The target is an Immunity protein 63 domain-containing protein from *Feifania hominis*. The binder is a 67-residue minibinder.

Target sequence: MKNEYYDIIEEYYRPLAEEFGLKLVYLEEQDPREGNPFLLVGKDFVIYFYTFDFVYMYYYEKNENGDYHRRDIANLIALSCTNRERAKVSRNLDDSKRIERFLILHALTLQNYWKSLLMGDRHWIAEFKRCRWNSERVEIDQDMIKILKPYLH
Starting binder sequence: MTKVEQLLELAEKLRANGDQKEKADKLMKQTVFRAVENSTSDEPIEDNIESIDLSDEQFEETLSVVE

In silico complex, binder last:
Amino acid sequence: MKNEYYDIIEEYYRPLAEEFGLKLVYLEEQDPREGNPFLLVGKDFVIYFYTFDFVYMYYYEKNENGDYHRRDIANLIALSCTNRERAKVSRNLDDSKRIERFLILHALTLQNYWKSLLMGDRHWIAEFKRCRWNSERVEIDQDMIKILKPYLH
Amino acid sequence: MTKVEQLLELAEKLRANGDQKEKADKLMKQTVFRAVENSTSDEPIEDNIESIDLSDEQFEETLSVVE
Repeated sequence: MKNEYYDIIEEYYRPLAEEFGLKLVYLEEQDPREGNPFLLVGKDFVIYFYTFDFVYMYYYEKNENGDYHRRDIANLIALSCTNRERAKVSRNLDDSKRIERFLILHALTLQNYWKSLLMGDRHWIAEFKRCRWNSERVEIDQDMIKILKPYLH
Repeated sequence: MTKVEQLLELAEKLRANGDQKEKADKLMKQTVFRAVENSTSDEPIEDNIESIDLSDEQFEETLSVVE
């Protein structure tokens, strides 16, 4: 069984990938029981999505030291959301549909306000660093590093 | 202090404690997501997030993510 959110990802994330020349990759070699992971792969960055108990959105790039630097951008994107995006999803705040709602909200918000991020621009990082609710770290999980290596040189 | 402010302050205190960083990130994410869901603003909410109401149930649910 493939990604639980396949239809939503194809409807909302496939068009983003095509518009910005990114590769949409489902991580099928991982056990799908945990998190339904997928990637948007750019030239020199990867956005890793993981949908277990939240919509996790990690922006990865390789730094000058050769380490994989992880920025948790989910809050940056969510805080940009307005009624324009909220109007496009169900107003039923049933927690059973929360992951679906946030997958859609994040895709719409990326499309509406973060095109430059998807194009590989790095100017958003200054705003990311000013936001007290964001976090970043060097990735040290060897399983995650193995996943990233084929896509982020 | 609002419920959102209380949750974000708790998350910052947990973040300052190195052993609790993962819990801090999770609490912060849940708090932000709930505030975004509850907002009726035509504007981005970053500067006004503390004014967004959470129900008592939402507050307790959010605290539970750090158990």

Everything here, structures and outcomes alike, is computed; no assay has tested whether any of these designs binds.

The target's site combines a greasy surface (A78, L79, F102 and, from a loop, W133) with a basic patch (R86, R98, R101) and scattered acids (D53, D72, D95). The binder's helix 2 lies at the center: its V36 packs on A78, C81 and F102, while its E37 pairs with R98 and R101. Helix 1 and helix 3 both reach W133, and the loop at binder residues 39–44 hydrogen-bonds to R86 and N83.

Each mutant is built on the parent sequence, the best design so far, and replaces it only if predicted to bind better.

## Mutant 1: E37A/D42E/E46A

The computed outcome of E37A/D42E/E46A is a large loss of binding to the target. In the parent sequence, E37 on helix 2 forms salt bridges with the target's R98 and R101 and packs on F102; A37 only grazes R86 and R91. In the loop, E42 loses D42's hydrogen bond to N83, and on helix 3, A46 keeps little of E46's packing on L79. The loss of negative charge beside two arginines is a likely contributor, though three substitutions share the result.

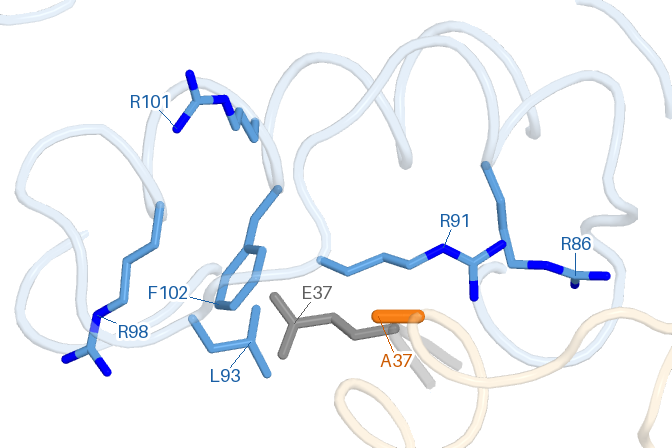
E37A on the binder, with the old side chain in gray, the new one in orange, and target residues R86, R91, L93, R98, R101 and F102 in blue. In every panel, a dashed line is a polar contact in that particular model; the description keeps to bonds found in a majority of the models.

## Mutant 2: V36A/D42A

The V36A/D42A variant is predicted to bind the target much more weakly than the parent sequence. V36, on helix 2, packs on the target's A78, C81 and F102, and its backbone hydrogen-bonds to R86. A36 makes only slight contact with A78 and R86. A42, in the loop, cannot replace D42's side-chain hydrogen bond to N83. The smaller alanine at 36 probably leaves the greasy surface poorly covered, but the two substitutions are not separated.

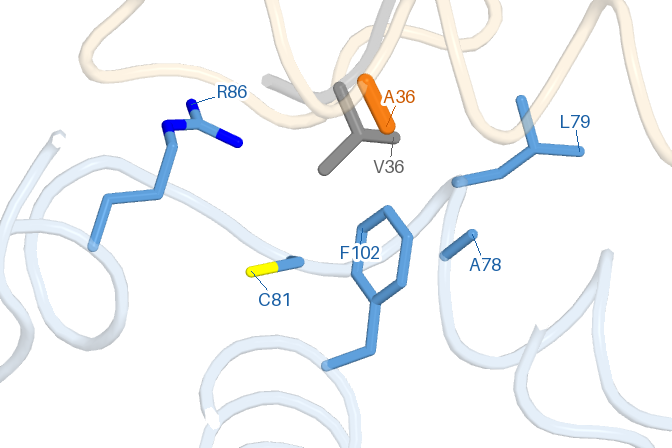
V36A on the binder, near target residues A78, L79, C81, R86 and F102.

## Mutant 3: V36Y/P44Q

One would expect the V36Y/P44Q variant, compared with the parent sequence, to bind the target far more weakly. Y36 still packs on the target's A78, C81 and F102 and adds L105, but the backbone hydrogen bond to R86 disappears. In the loop, Q44 keeps P44's packing on S80, gains a side-chain hydrogen bond to that residue's backbone, and gives up T82. Elsewhere, S41 loses a backbone pairing with N83. Tyrosine's bulk may disturb the fit around position 36, despite its wider contacts.

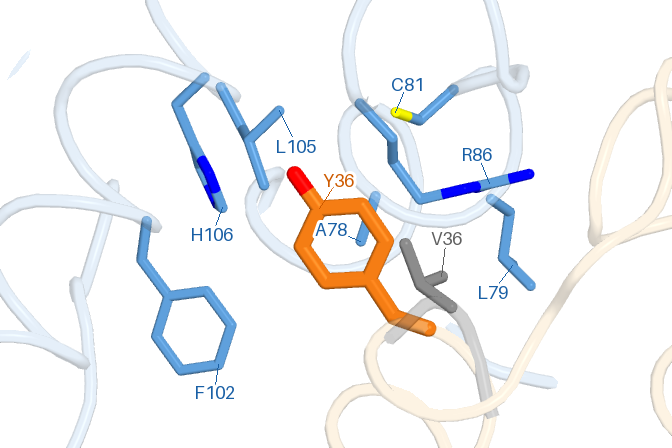
V36Y on the binder, near target residues A78, L79, C81, R86, F102, L105 and H106.

## Mutant 4: S41W/E43Y

As a result of S41W/E43Y, predicted affinity toward the target is lost. Both positions lie in the loop between helices 2 and 3. W41 preserves the backbone hydrogen bonds that S41 makes to the target's N83 and R86, and Y43, like E43, only brushes C81 and T82. The one recorded loss is distant: R15 on helix 1 no longer hydrogen-bonds to the backbone of N134. These contacts do not really explain the result.

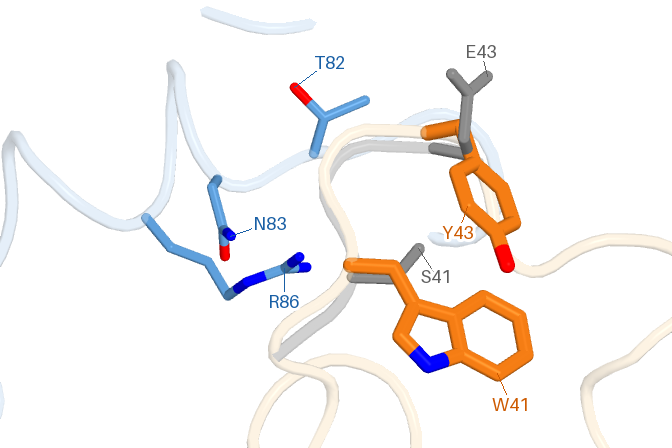
S41W and E43Y on the binder, near target residues T82, N83 and R86.

## Mutant 5: D25G/E37K

In this binder, D25G/E37K is predicted to reduce binding sharply. D25, at the start of helix 2, makes only light contact with the target's S135, whereas E37 holds R98 and R101 through salt bridges and packs on F102. With both residues replaced, the model no longer settles either position dependably against the target. K37 would bring positive charge to an already basic patch, a plausible source of trouble, although D25G may also contribute.

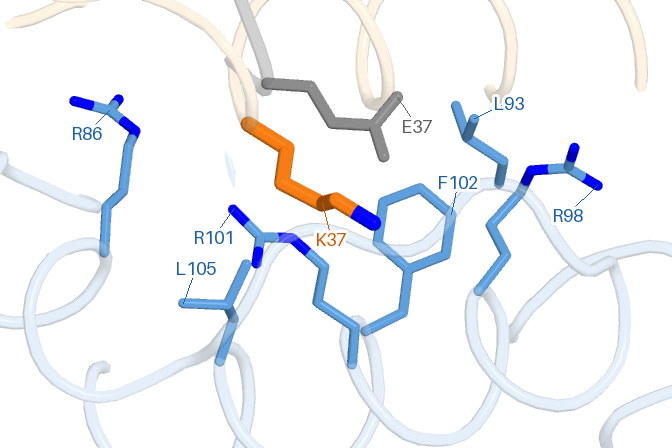
E37K on the binder, near target residues R86, L93, R98, R101, F102 and L105.

## Mutant 6: S39E/P44R/I45F

The computed outcome of S39E/P44R/I45F is a large loss of binding to the target. S39, in the loop, hydrogen-bonds to the target's R86 through both backbone and side chain; E39 merely packs against it. R44 finds no stable partner where P44 packed on S80 and T82. F45, at the start of helix 3, still packs on L79 but loses I45's backbone pairing with it. The weakened hydrogen bonding probably matters, but no single substitution can be blamed.

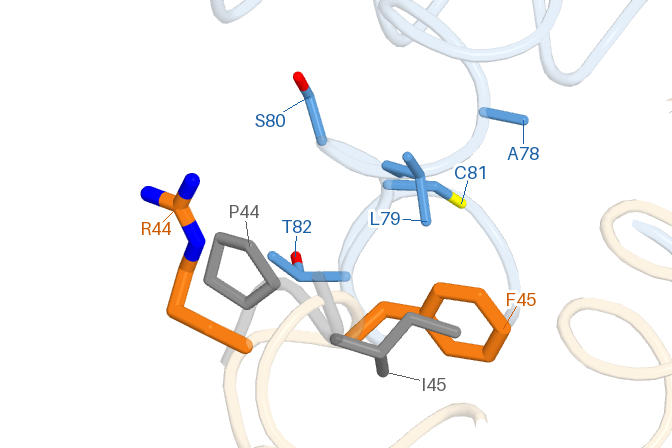
P44R and I45F on the binder, near target residues A78, L79, S80, C81 and T82.

## Mutant 7: E37F/E43Q

The E37F/E43Q variant is predicted to bind the target more weakly than the parent sequence. F37 packs on the target's L93, R101 and F102, so it retains greasy contact but gives up E37's salt bridges with R98 and R101. Q43 touches C81 and T82 as lightly as E43 did. Packing by an aromatic ring apparently does not make up for the missing negative charge, though changes elsewhere, including the loss of R34's salt bridge with D95, may add to the effect.

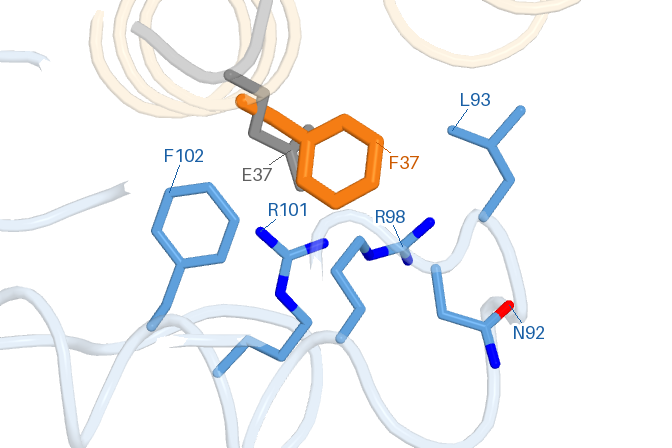
E37F on the binder, near target residues N92, L93, R98, R101 and F102.

## Mutant 8: E37M/S39D

One would expect the E37M/S39D variant, compared with the parent sequence, to bind the target far more weakly. M37 packs on the target's F102 and L105, and its backbone hydrogen-bonds to R91, but E37's salt bridges are gone. D39 keeps the backbone hydrogen bond to R86 and adds a salt bridge with it. That new ion pair evidently does not rescue the mutant; the absence of an acid at 37 is the likelier problem.

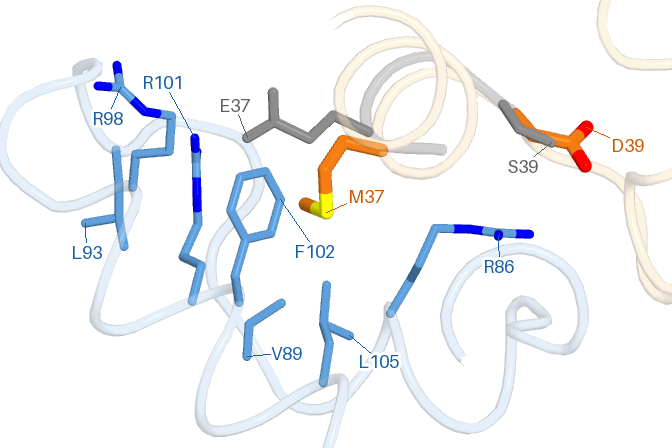
E37M and S39D on the binder, near target residues R86, V89, L93, R98, R101, F102 and L105.

## Mutant 9: V32M/T40R

As a result of V32M/T40R, predicted affinity toward the target is lost. On helix 2, V32 packs on the target's N75 and L79; the longer M32 keeps L79 and reaches W133 instead of N75. In the loop, T40's backbone hydrogen bond to N83 gives way to R40 packing on R91, another arginine. This meeting of like charges is a reasonable suspect, but the role of V32M remains open.

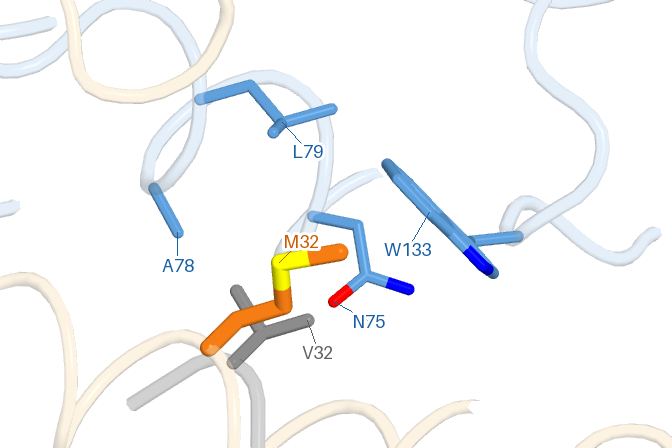
V32M on the binder, near target residues N75, A78, L79 and W133.

## Mutant 10: M28K/E46R

In this binder, M28K/E46R is predicted to boost binding. On helix 2, K28 still packs on the target's W133, as M28 did, and its side chain adds a hydrogen bond to the backbone of R132. On helix 3, E46 sits near E127, a like charge; R46 forms a salt bridge with that residue while still packing on L79. Replacing repulsion with attraction may help, though the substitutions were made together. Both are carried forward in the new parent sequence.

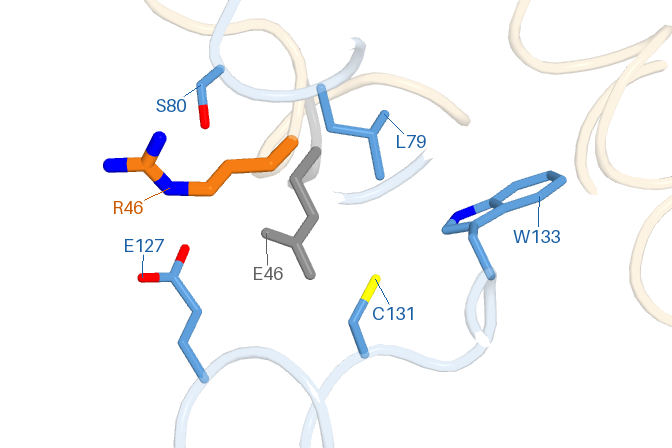
E46R on the binder, near target residues L79, S80, E127, C131 and W133.

## Mutant 11: L8A/R15M/D42S

The computed outcome of L8A/R15M/D42S is no real change in binding to the target. On helix 1, A8 still packs on the target's R132 and W133 as L8 does, while M15 drops R15's faint contact with S135 and E136. S42 touches T82 and N83 as lightly as D42 does in this parent sequence. Since little contact is lost at any of the three positions, a flat result is unsurprising. The parent sequence stays.

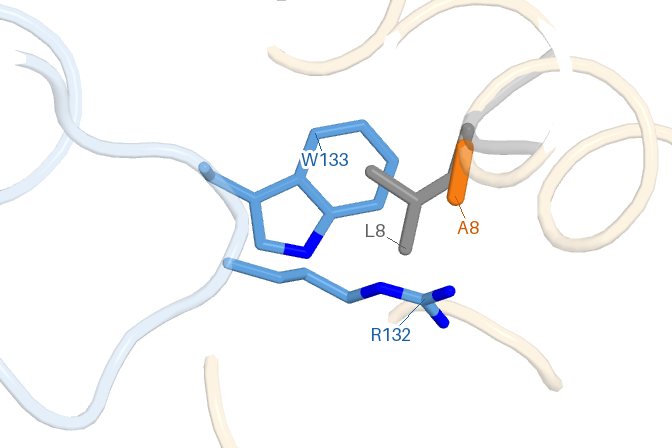
L8A on the binder, near target residues R132 and W133.

## Mutant 12: T31I/F33Q

The T31I/F33Q variant is predicted to bind the target on par with the parent sequence. Both positions are on helix 2. I31 loses T31's packing on the target's W133. F33 packs on R98 and F102; Q33 packs on F54 and F102 and hydrogen-bonds to R98. Polar contact seems to stand in for some of the lost aromatic surface, though the pair could also hide opposing effects. Neither substitution is kept.

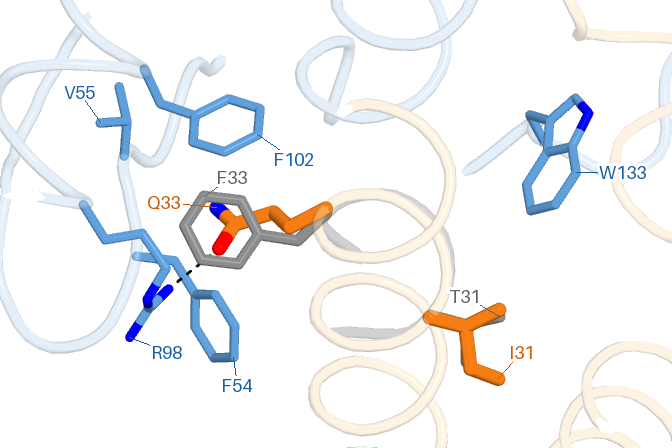
T31I and F33Q on the binder, near target residues F54, V55, R98, F102 and W133.

## Mutant 13: V36A/E43D/I49L

One would expect the V36A/E43D/I49L variant, compared with the parent sequence, to bind the target far more weakly. V36 packs on the target's A78 and F102, whereas A36 only grazes R86. D43 is as peripheral as E43, and L49, on helix 3, keeps I49's packing on W133 while adding L79. The shrunken side chain at 36 is therefore the likeliest cause, though R46 also loses its salt bridge with E127.

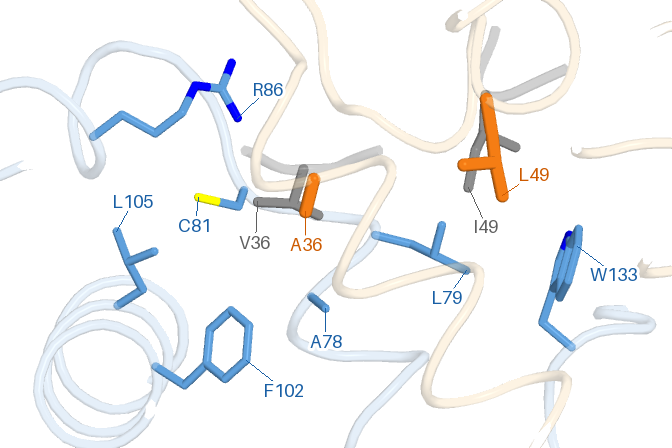
V36A and I49L on the binder, near target residues A78, L79, C81, R86, F102, L105 and W133.

## Mutant 14: R15F/R34S/S39Q

As a result of R15F/R34S/S39Q, predicted affinity toward the target is neither gained nor lost. F15, on helix 1, grazes S135 much as R15 did. On helix 2, S34 gives up R34's salt bridge with D95 but also its uneasy closeness to R98. In the loop, Q39 keeps the backbone hydrogen bond to R86 without S39's side-chain bond. Gains and losses in charge may roughly cancel. The parent sequence is unchanged.

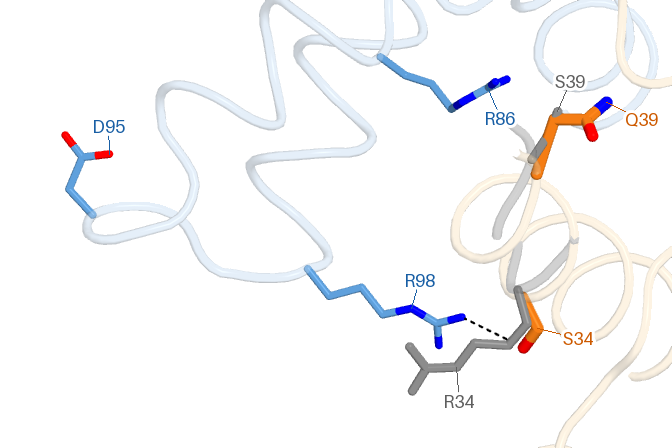
R34S and S39Q on the binder, near target residues R86, D95 and R98.

## Mutant 15: L8K/E37R

In this binder, L8K/E37R is predicted to reduce binding sharply. K8, on helix 1, has no lasting contact where L8 packed on the target's R132 and W133. On helix 2, R37 forms a salt bridge with D95 but forfeits E37's ion pair with R101 and its packing on F102. Reversing the charge beside the target's arginines probably hurts, while K8 may add its own cost.

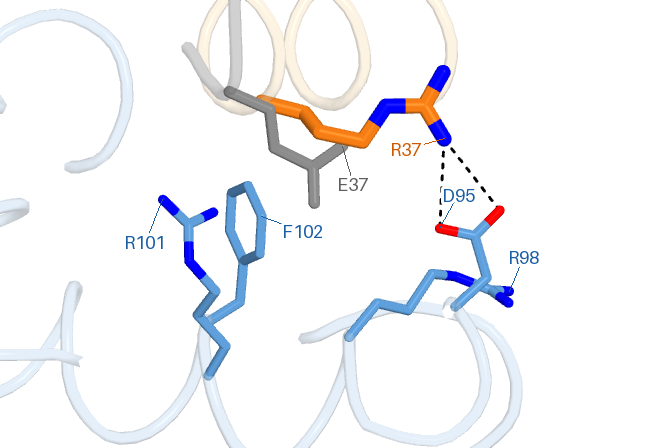
E37R on the binder, near target residues D95, R98, R101 and F102.

## Mutant 16: K29I/R34T/R46G

The computed outcome of K29I/R34T/R46G is a gain in binding to the target. On helix 2, I29 keeps K29's packing on the target's F54 and Y56 but not its salt bridge with D72. T34 trades R34's salt bridge with D95 for a hydrogen bond to R98. On helix 3, G46 retains only the backbone pairing with L79, losing R46's salt bridge with E127. Relief of like charge near R98 may help, but the three effects are not separated. All three substitutions enter the parent sequence.

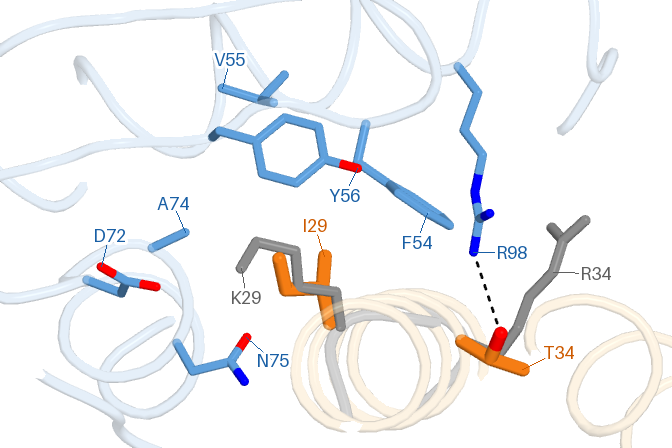
K29I and R34T on the binder, near target residues F54, V55, Y56, D72, A74, N75 and R98.

## The final design

The last parent sequence is the best overall, predicted to bind far more strongly than the starting design. It carries M28K, K29I, R34T and E46G.

Final binder sequence: MTKVEQLLELAEKLRANGDQKEKADKLKIQTVFTAVENSTSDEPIGDNIESIDLSDEQFEETLSVVE

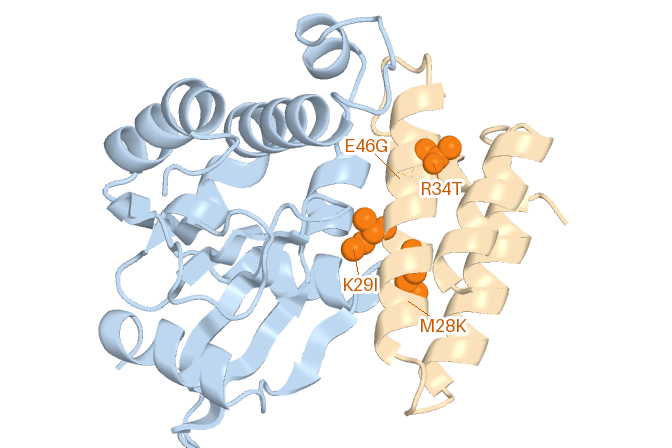
The whole final complex, with the target in pale blue, the binder in pale orange, and the side chains that differ from the start as orange spheres.

## What this target wants from a binder

The predictions most consistently favor glutamate at binder position 37, facing the target's R98 and R101 and packing on F102. Alanine, lysine, phenylalanine, methionine and arginine there all appear in mutants predicted to bind less well, always with a companion substitution. Position 36 favors valine against A78 and F102: alanine is probably too small, in two losing combinations, and tyrosine fares no better in another.

Around W133, the predictions favor greasy contact from helices 1 and 3, with lysine at 28 adding a polar hold on the backbone of R132. Position 8 appears to tolerate alanine, while lysine there occurs only in a losing pair. Isoleucine at 29 suits F54 and Y56, and threonine at 34 suits R98, both within one winning combination.

In the loop, the backbone hydrogen bonds to R86 and N83 look worth preserving, though keeping them does not guarantee success, as S41W/E43Y shows. Position 46 looks permissive: arginine and then glycine both appear in predicted gains, so a salt bridge with E127 seems dispensable. Positions 15 and 42 also look forgiving, at least in some combinations.

What the predictions advise against is positive charge at 37, a poorly filled position 36, and, more tentatively, arginine at 40 beside the target's R91.